# Mutating a nanobody against a Bacteroidota nitrilase family protein

The target was a nitrilase family protein from Bacteroidota.

Target sequence: MSILKVAITQFNIAWKDKQANFTKIEELLAGKQADLVVLPEMFQTGFCTDDAAIAETMEGESIVWIQEFSKEMDAAVCGSLAIKEEGVIYNRLIMASKGEVVGHYDKTHLFGMGGEPEHIAPGSSKVDMVVQDFKIRTTVCYDLRFPYTSFNDSEYDILLNVANWPSARITHWDVLLQARAIENQAYVIACNRVGEQLDKDGKAFYYPGHSSVYSPSGEQLAHSLKEEVIEISLDKKEIETTREKLPFLKDRRM

Starting nanobody, numbered sequentially like the target: QVQLQESGGGLVQAGGSLRLSCAVSGSIFRIDAMGWYRQAPGKQREFVASIASRGLTDYRDSVKGRFTISRDNAKNTVYLQMNSLKPEDTAVYYCNAVVRLPDDPDYAPVYWGQGTQVTVSS

Computed backbone of the complex, before any changes:
Amino acid sequence: MSILKVAITQFNIAWKDKQANFTKIEELLAGKQADLVVLPEMFQTGFCTDDAAIAETMEGESIVWIQEFSKEMDAAVCGSLAIKEEGVIYNRLIMASKGEVVGHYDKTHLFGMGGEPEHIAPGSSKVDMVVQDFKIRTTVCYDLRFPYTSFNDSEYDILLNVANWPSARITHWDVLLQARAIENQAYVIACNRVGEQLDKDGKAFYYPGHSSVYSPSGEQLAHSLKEEVIEISLDKKEIETTREKLPFLKDRRM
Amino acid sequence: QVQLQESGGGLVQAGGSLRLSCAVSGSIFRIDAMGWYRQAPGKQREFVASIASRGLTDYRDSVKGRFTISRDNAKNTVYLQMNSLKPEDTAVYYCNAVVRLPDDPDYAPVYWGQGTQVTVSS
């Protein structure tokens, strides 16, 4: 019987202050045990897409940090950051385990209203990653709006989304996460940041959190509106039971 | 001009109750969320409670079960009912609101009140 212990790290990201963000994550997770630690989109800087100086190579300090932290936690650790590769910048979700990068996913659907496509290139592939015996579909923020990215064509167990999703459209976040769990008969794990952020014009706006976990039947199992770590255990038997009782996935047509 | 006005603070004996109110006025399209924070002298401002537009709530662990946040959307007002007050609850209490403005409905800035003093004597 497989159980996955998950720690979802909803925190107030310090703008472009990587060391402060590493320290905050370490403090929030101190003394906790998990099989999978989830960090928000662009966890070390915030959603900064117009400053090439924050982008790192796959050998950069944030990659070294997530590798070392995965050893310290004895866990898979994931989150996204800006990665420059051969002159091109991606919004790249990294998964590290046992001191090594074990996979990555590049955000496919870039946020046009925020100018992300002007400086960031889109990814081209859906990516499933495995932690223990759980298959995890990885998505980043805006990908949530596009059901093709989440379509369960691989029999994945968990849909993962890491985000900087602002308050103005938080109702869409809530509804879409639940819908994705129901239609794909999978757990949904969603990790958003919290807190106030100034834009380039000095205006303040807000990230409300709403990090959440949904069951394969769409029940909300956890949520948060504050800076904290959500700890929850996911049971693979719940996925199996839901799909046995309501065998909808076999009727998919693509 | 969006303004937040807190009321209901004061001095109370340990074990007592207070009800704080915070009203939002000005030119607004919608209030997406409201919350309460507090700051004791020499300490950092800390989260107390928040309520989203659809009624989802959250609390600091140390106040859960004692404090209740609620909102009246018709009056653009948030309340904090504080029961079983302890001396460690002594602080200036600030409300905030995530507000959508009429001329920028995709932009939701955060506004803060001036604060109201709560003092719990032992």
């Amino acid at each position: 019987m497989s159980i996955l212990k998950v720690a979802i790290t909803q925190f107030n990201i310090a703008w472009k202050d990587k060391q402060a963000n590493f320290t905050k994550i370490e403090e929030l997770l101190a003394g906790k045990q998990a099989d999978l630690v989830v960090l928000p989109e662009m966890f070390q800087t915030g959603f900064c897409t117009d400053d090439a100086a924050i982008a790192e190579t796959m050998e950069g300090e944030s990659i070294v940090w997530i590798q070392e932290f995965s050893k310290e936690m004895d866990a898979a650790v994931c989150g996204s950051l800006a990665i420059k590769e051969e002159g091109v910048i991606y919004n790249r979700l990294i998964m590290a385990s046992k001191g090594e990068v074990v996979g990555h996913y590049d955000k496919t659907h870039l946020f046009g209203m925020g100018g992300e496509p002007e400086h960031i290139a889109p990814g081209s592939s859906k990516v499933d990653m495995v932690v223990q015996d759980f298959k995890i579909r990885t998505t980043v923020c805006y990908d949530l709006r596009f059901p093709y990215t989440s379509f369960n064509d691989s029999e994945y167990d968990i849909l993962l989304n890491v985000a900087n999703w602002p308050s103005a459209r938080i109702t869409h976040w809530d509804v879409l996460l639940q819908a994705r769990a129901i239609e794909n008969q999978a757990y949904v794990i969603a990790c958003n940041r919290v807190g106030e952020q100034l834009d380039k014009d000095g205006k303040a706006f807000y990230y409300p959190g709403h990090s959440s976990v949904y069951s394969p039947s769409g029940e909300q199992l956890a949520h948060s509106l504050k800076e904290e770590v959500i700890e929850i255990s996911l049971d693979k038997k719940e996925i199996e039971t839901t799909r046995e009782k309501l065998p909808f996935l076999k009727d998919r047509r693509m | 001009q969006v303004q937040l006005q807190e009321s209901g603070g004061g001095l109370v004996q340990a074990g007592g109750s207070l009800r704080l109110s915070c009203a939002v006025s000005g030119s607004i399209f919608r209030i997406d969320a409201m919350g309460w924070y507090r700051q004791a002298p020499g300490k950092q401002r800390e989260f107390v409670a928040s309520i989203a537009s659809r009624g989802l709530t959250d609390y600091r662990d140390s106040v859960k079960g004692r404090f209740t946040i609620s909102r009246d959307n018709a009056k653009n007002t948030v309340y904090l009912q504080m029961n079983s007050l302890k001396p460690e609850d002594t602080a200036v209490y600030y409300c905030n609101a995530v507000v959508r403005l009429p001329d920028d409905p995709d932009y939701a800035p955060v506004y803060w009140g001036q604060g109201t003093q709560v003092t719990v004597s032992s």

All structures and binding changes described here were predicted by computer, and none was measured in the lab.

## D106→Y

With D106→Y in CDR3, the nanobody was predicted to bind less well than the starting design. Its D106 had formed a salt bridge with the target's R169. Tyrosine is bulky and uncharged, so losing that pairing was a likely cause, although the variant could not be placed reliably on the target. D106 was kept.

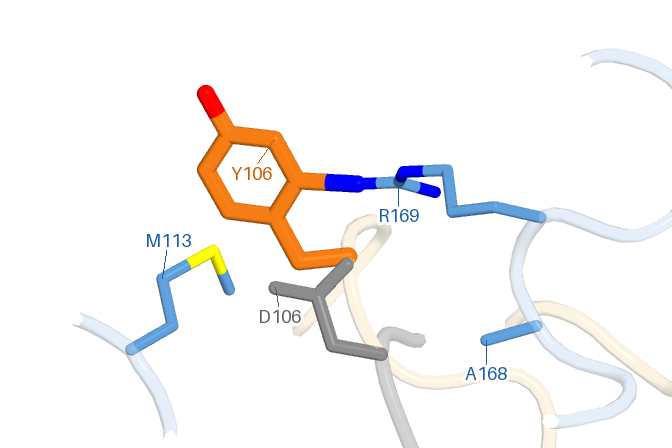
The binder's D106→Y, with the old side chain in gray, the new one in orange and target residues M113, A168 and R169 in blue. Here and below, any dashes link polar atoms that lie close in one sampled model; a bond that most other predictions lack is treated as absent in the text.

## R100→Q

Against the target, the CDR3 variant R100→Q performed better in the prediction than the starting design. R100 had hydrogen-bonded to the backbone of the target's A168. Glutamine kept that bond and also packed against A168, perhaps because a shorter, neutral donor fitted more easily beside a loop carrying the target's positive R169.

Elsewhere, the binder's S50 gained contact with target L225, while its D61 lost a salt bridge to target K226. This variant became the best design so far.

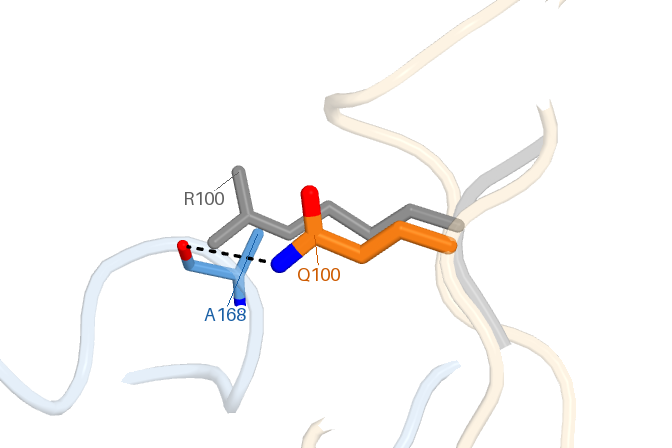
R100→Q in the binder, beside the target's A168.

## D106→T

The predicted effect of D106→T on binding was strongly negative relative to the best design so far. Threonine is small and polar, but it lacks the charge with which this CDR3 aspartate had paired with target R169. No dependable binding arrangement emerged. The result suggested that bulk alone had not been the trouble with tyrosine.

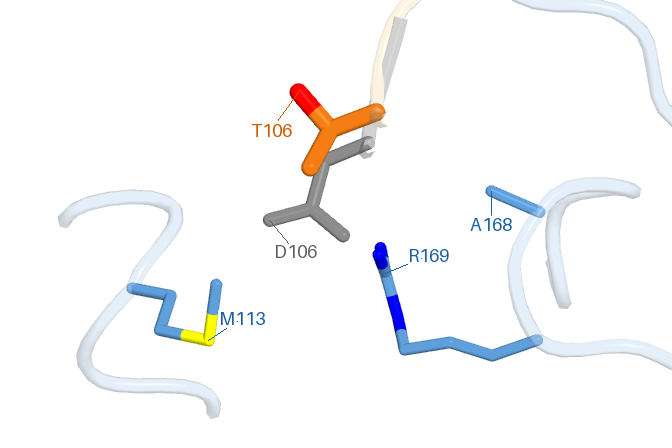
D106→T in the binder, with target residues M113, A168 and R169.

## L56→K

In summary, L56→K in CDR2 was a large predicted setback from the best design so far. The leucine had rested against H223, on a strand of the target. Lysine would bring a flexible, charged side chain to that packing site, which may have been costly, but its contacts remained uncertain. L56 stayed.

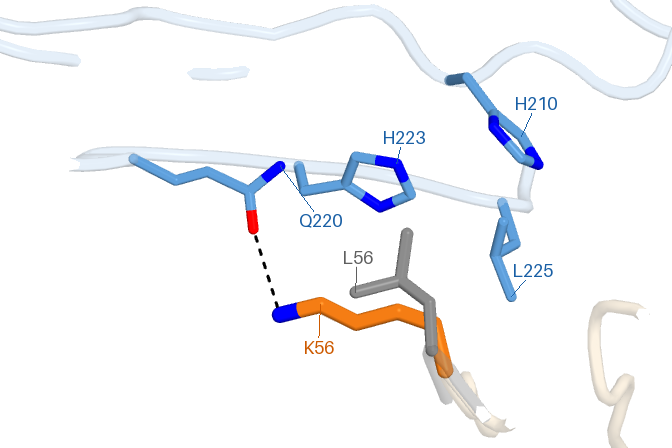
The binder's L56→K near the target's H210, Q220, H223 and L225.

## L56→N

As long as it carried L56→N, the binder was expected to underperform the best design so far. Asparagine still lay against target H223 and added a hydrogen bond to target Q220. The binder's A52 replaced S50 against target L225, and its D61 regained the salt bridge to target K226.

However, the neighboring binder residue T57 lost its backbone hydrogen bond to H223. The new contacts apparently did not make up for that bond and for leucine's hydrophobic surface.

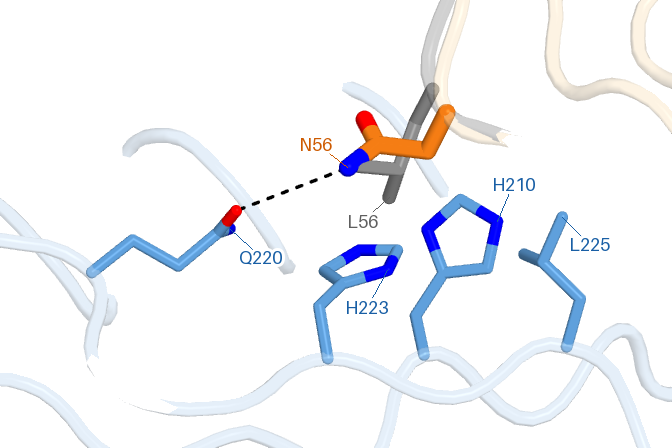
L56→N in the binder, with H210, Q220, H223 and L225 of the target.

## D58→L

The CDR2 variant D58→L was predicted to perform far worse against the target than the best design so far. D58 had done several jobs: it hydrogen-bonded to the backbone of target L225, packed against L225 and K226, and formed a salt bridge with K226. Leucine's side chain can supply neither polar interaction, which probably outweighed any relief from removing a negative charge near target E228. The model gave no trustworthy placement for this variant.

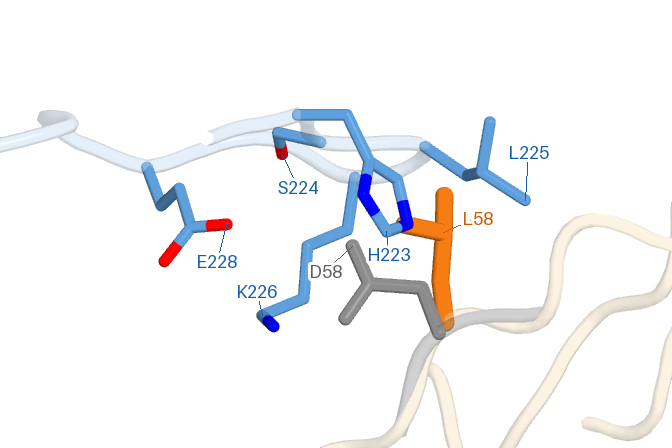
The D58→L variant laid onto the earlier design's pose, beside target residues L225, K226 and E228.

## D106→V

D106→V had a strongly negative effect on computed binding compared with the best design so far, and left the geometry of the complex uncertain. Valine resembles threonine in shape, but is nonpolar and cannot form the salt bridge to target R169. Aromatic, polar and aliphatic replacements had now all fared worse, pointing to the lost charge as their shared defect.

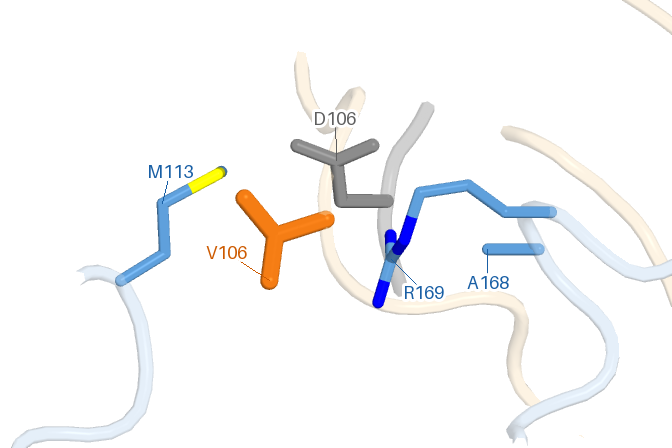
The binder's D106→V alongside the target's M113, A168 and R169.

## L56→I

L56→I amounted to a large setback in predicted binding relative to the best design so far. Isoleucine packed against target H223 as leucine had, and the binder's A52 gained contact with target L225. These contacts did not explain the loss. Isoleucine branches closer to the backbone, so one possibility was that this position needed leucine's particular shape.

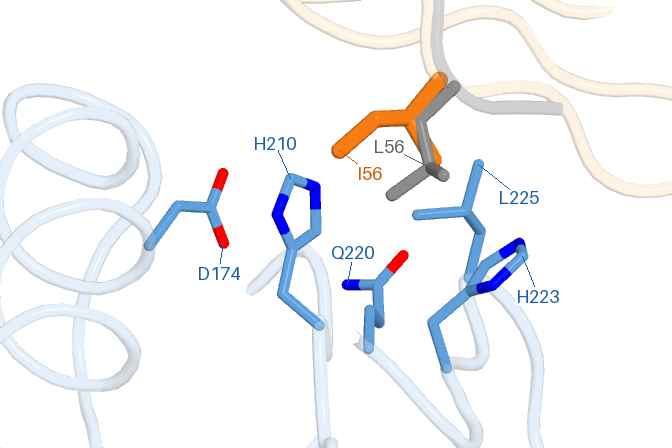
L56→I in the binder, among target residues D174, H210, Q220, H223 and L225.

## D58→E

With D58→E included, the binder was expected to fall far short of the best design so far. Glutamate preserved the negative charge but carried it one methylene group farther out, and no reliable complex was obtained. Charge alone therefore seemed insufficient. Aspartate's shorter reach may have let it engage the target's L225 backbone and K226 side chain together.

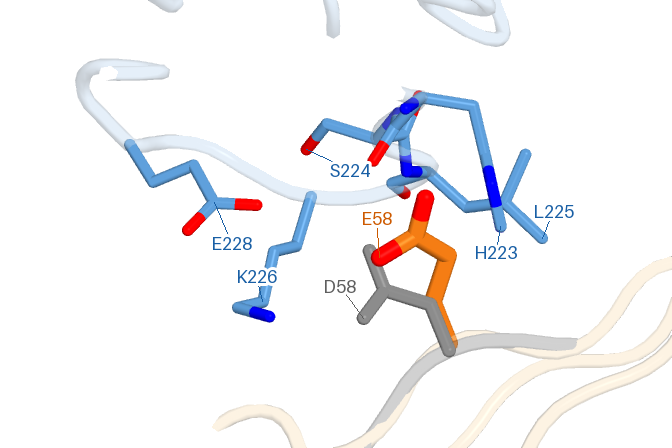
The D58→E variant superimposed on the earlier design's pose, with the target's L225, K226 and E228.

## A108→S

Against the target, the CDR3 variant A108→S was predicted to outperform the best design so far. Alanine had only grazed the target's S167, A204, F205 and Y206. Serine formed a hydrogen bond to S167, and its backbone bonded to the backbone of A204.

A small polar residue apparently suited this spot, adding hydrogen bonding while letting the main chain approach the target strand. A108→S was carried forward with R100→Q.

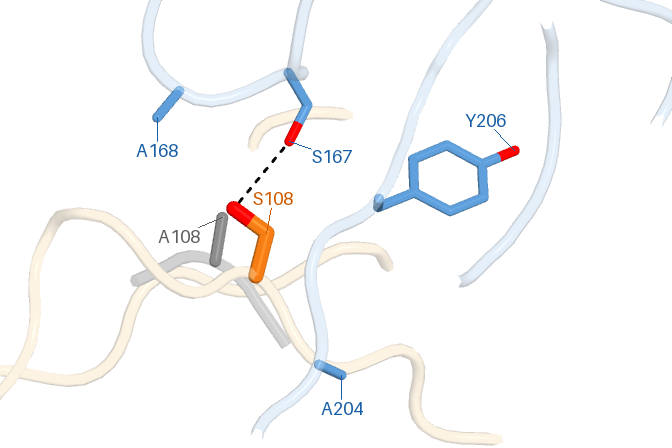
The binder's A108→S with target residues S167, A168, A204 and Y206.

## R54→Q

The modelled effect of R54→Q in CDR2 was neutral, with binding about level with the best design so far. Arginine had packed against T171 in a target helix, whereas glutamine only brushed target T171 and D174. That packing thus seemed to contribute little. The mutation was not carried forward.

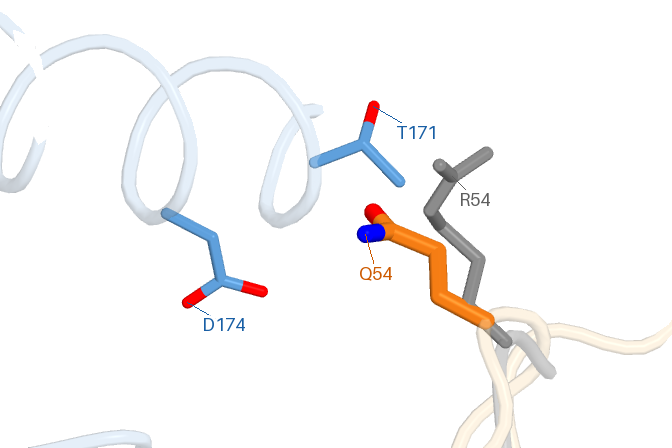
R54→Q in the binder, near the target's T171 and D174.

## D32→P

Overall, D32→P in CDR1 was a predicted setback compared with the best design so far. Aspartate had hydrogen-bonded to target S167, while proline merely rested against it. The binder's L56 gained contact with target H210, but this apparently did not compensate. Either the missing bond or proline's restriction of the loop backbone could have been responsible, and D32 was retained.

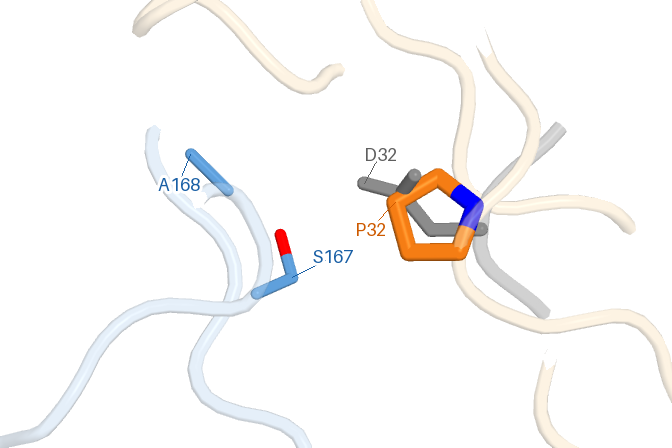
The binder's D32→P next to target residues S167 and A168.

## S108→E

As long as S108→E was present, the binder was predicted to trail the best design so far by a wide margin. Serine had bonded to the target's S167 and to the backbone of its A204. The glutamate variant's position on the target was unresolved, but a long, charged side chain plausibly fitted poorly where the two backbones came so close. S108 remained.

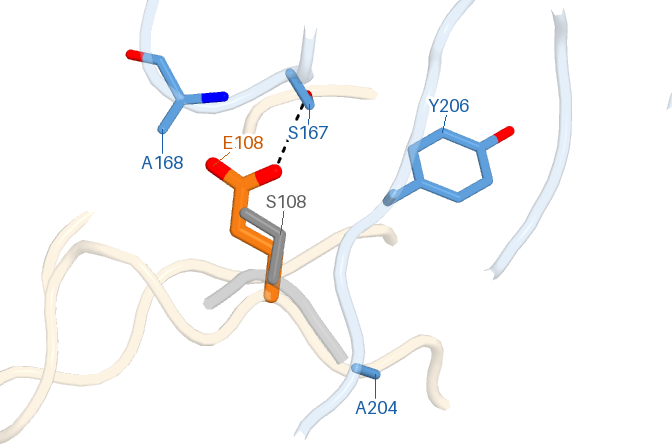
S108→E in the binder, with the target's S167, A168, A204 and Y206.

## S50→D

The CDR2 variant S50→D performed far worse in the prediction than the best design so far. Serine had lain against the target's hydrophobic L225, and the variant yielded no credible binding arrangement. A carboxylate is costly to strip of water beside a nonpolar side chain, which offered a likely explanation. The mutation was dropped.

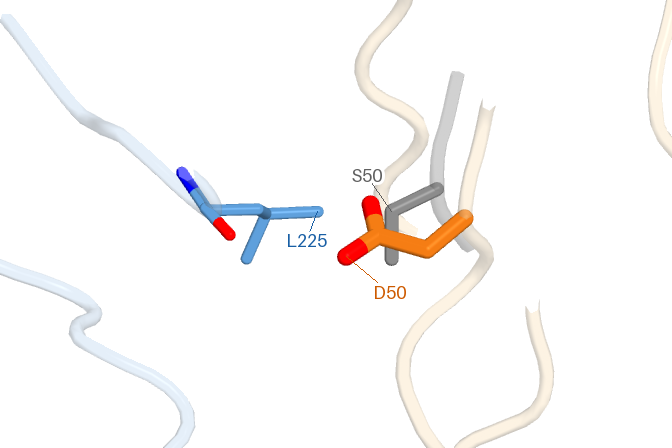
The binder's S50→D beside target L225.

## D58→Q

The effect of D58→Q on predicted binding was strongly negative. In the best design so far, D58 held its contacts with target L225 and K226 and also hydrogen-bonded to target S224. Glutamine can form hydrogen bonds, but it is longer and neutral, and the variant could not be positioned with confidence. Together with leucine and glutamate, it suggested that both aspartate's charge and its length mattered.

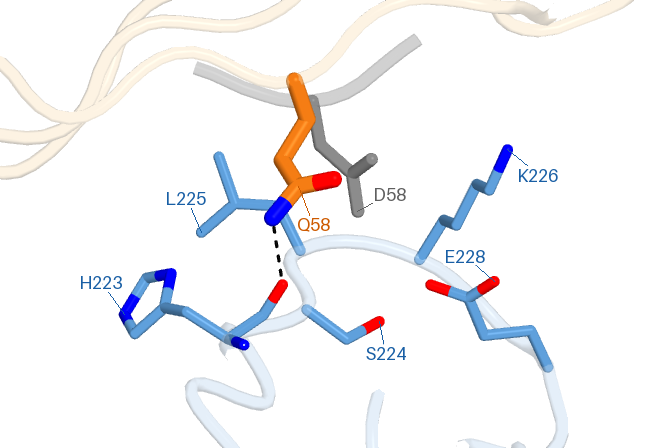
D58→Q in the binder, with target residues S224, L225, K226 and E228.

## Y107→G

In summary, Y107→G in CDR3 was a predicted improvement on the best design so far. Tyrosine had hydrogen-bonded to target D199 and packed against D199, K203, A204 and F205, whereas glycine made only glancing contact with the target.

Its neighbors changed too. The binder's D104 now packed against target K203, and its S108 gained a hydrogen bond to the backbone of target Y206 while losing the one to S167. Removing the ring and freeing the backbone may have let CDR3 settle better along the target strand, so a side chain rich in contacts was not necessarily the most useful one. Y107→G was kept.

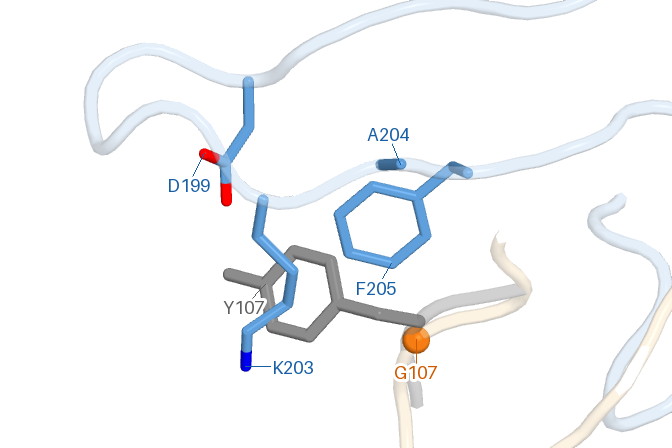
The binder's Y107→G with the target's D199, K203, A204 and F205.

## R100→Q/Y107→G/A108→S

The best design overall carried R100→Q/Y107→G/A108→S, all in CDR3. It was predicted to bind far better than the starting nanobody, and its interface was modelled with confidence.

Final sequence: QVQLQESGGGLVQAGGSLRLSCAVSGSIFRIDAMGWYRQAPGKQREFVASIASRGLTDYRDSVKGRFTISRDNAKNTVYLQMNSLKPEDTAVYYCNAVVQLPDDPDGSPVYWGQGTQVTVSS

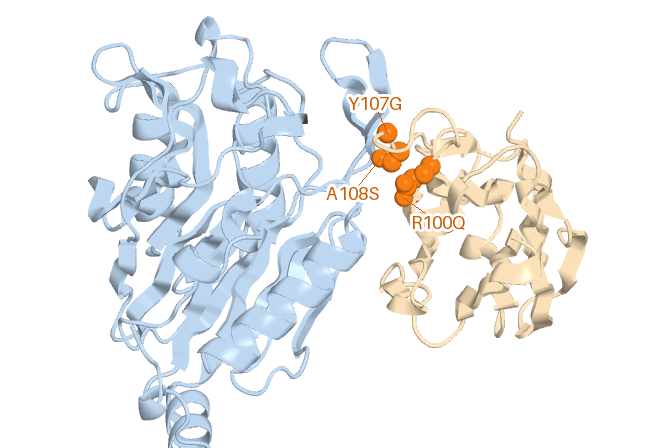
The whole final complex, with the target in pale blue, the binder in pale orange and the side chains that differ from the start as orange spheres.

## What the predictions favored against this target

Along the target's H223 to K226 stretch, the predictions favored the original CDR2. That meant aspartate at binder position 58 to engage L225 and K226, leucine at 56 against H223 and L225, and a small, neutral serine at 50 beside L225. Backbone hydrogen bonds from the binder's T57 and Y59 and packing by its framework F47 completed this patch, although those positions were not varied.

In CDR3, they favored a negative charge at 106 opposite target R169, glutamine over arginine at 100 beside target A168, and glycine at 107 followed by serine at 108, whose backbone paired with target A204 and Y206. The binder's untested V98 and V110 packed against Y206, and its D104, also untested, formed a salt bridge with target K203. In CDR1, a hydrogen-bonding aspartate at 32 was preferred to proline.

The changes to avoid, by these predictions, were removing the charge at binder position 106 and introducing aspartate at 50, lysine at 56 or glutamate at 108. Even the conservative mutations L56→I and D58→E carried large predicted costs, suggesting that this part of the target needed a particular side-chain shape as well as suitable chemistry.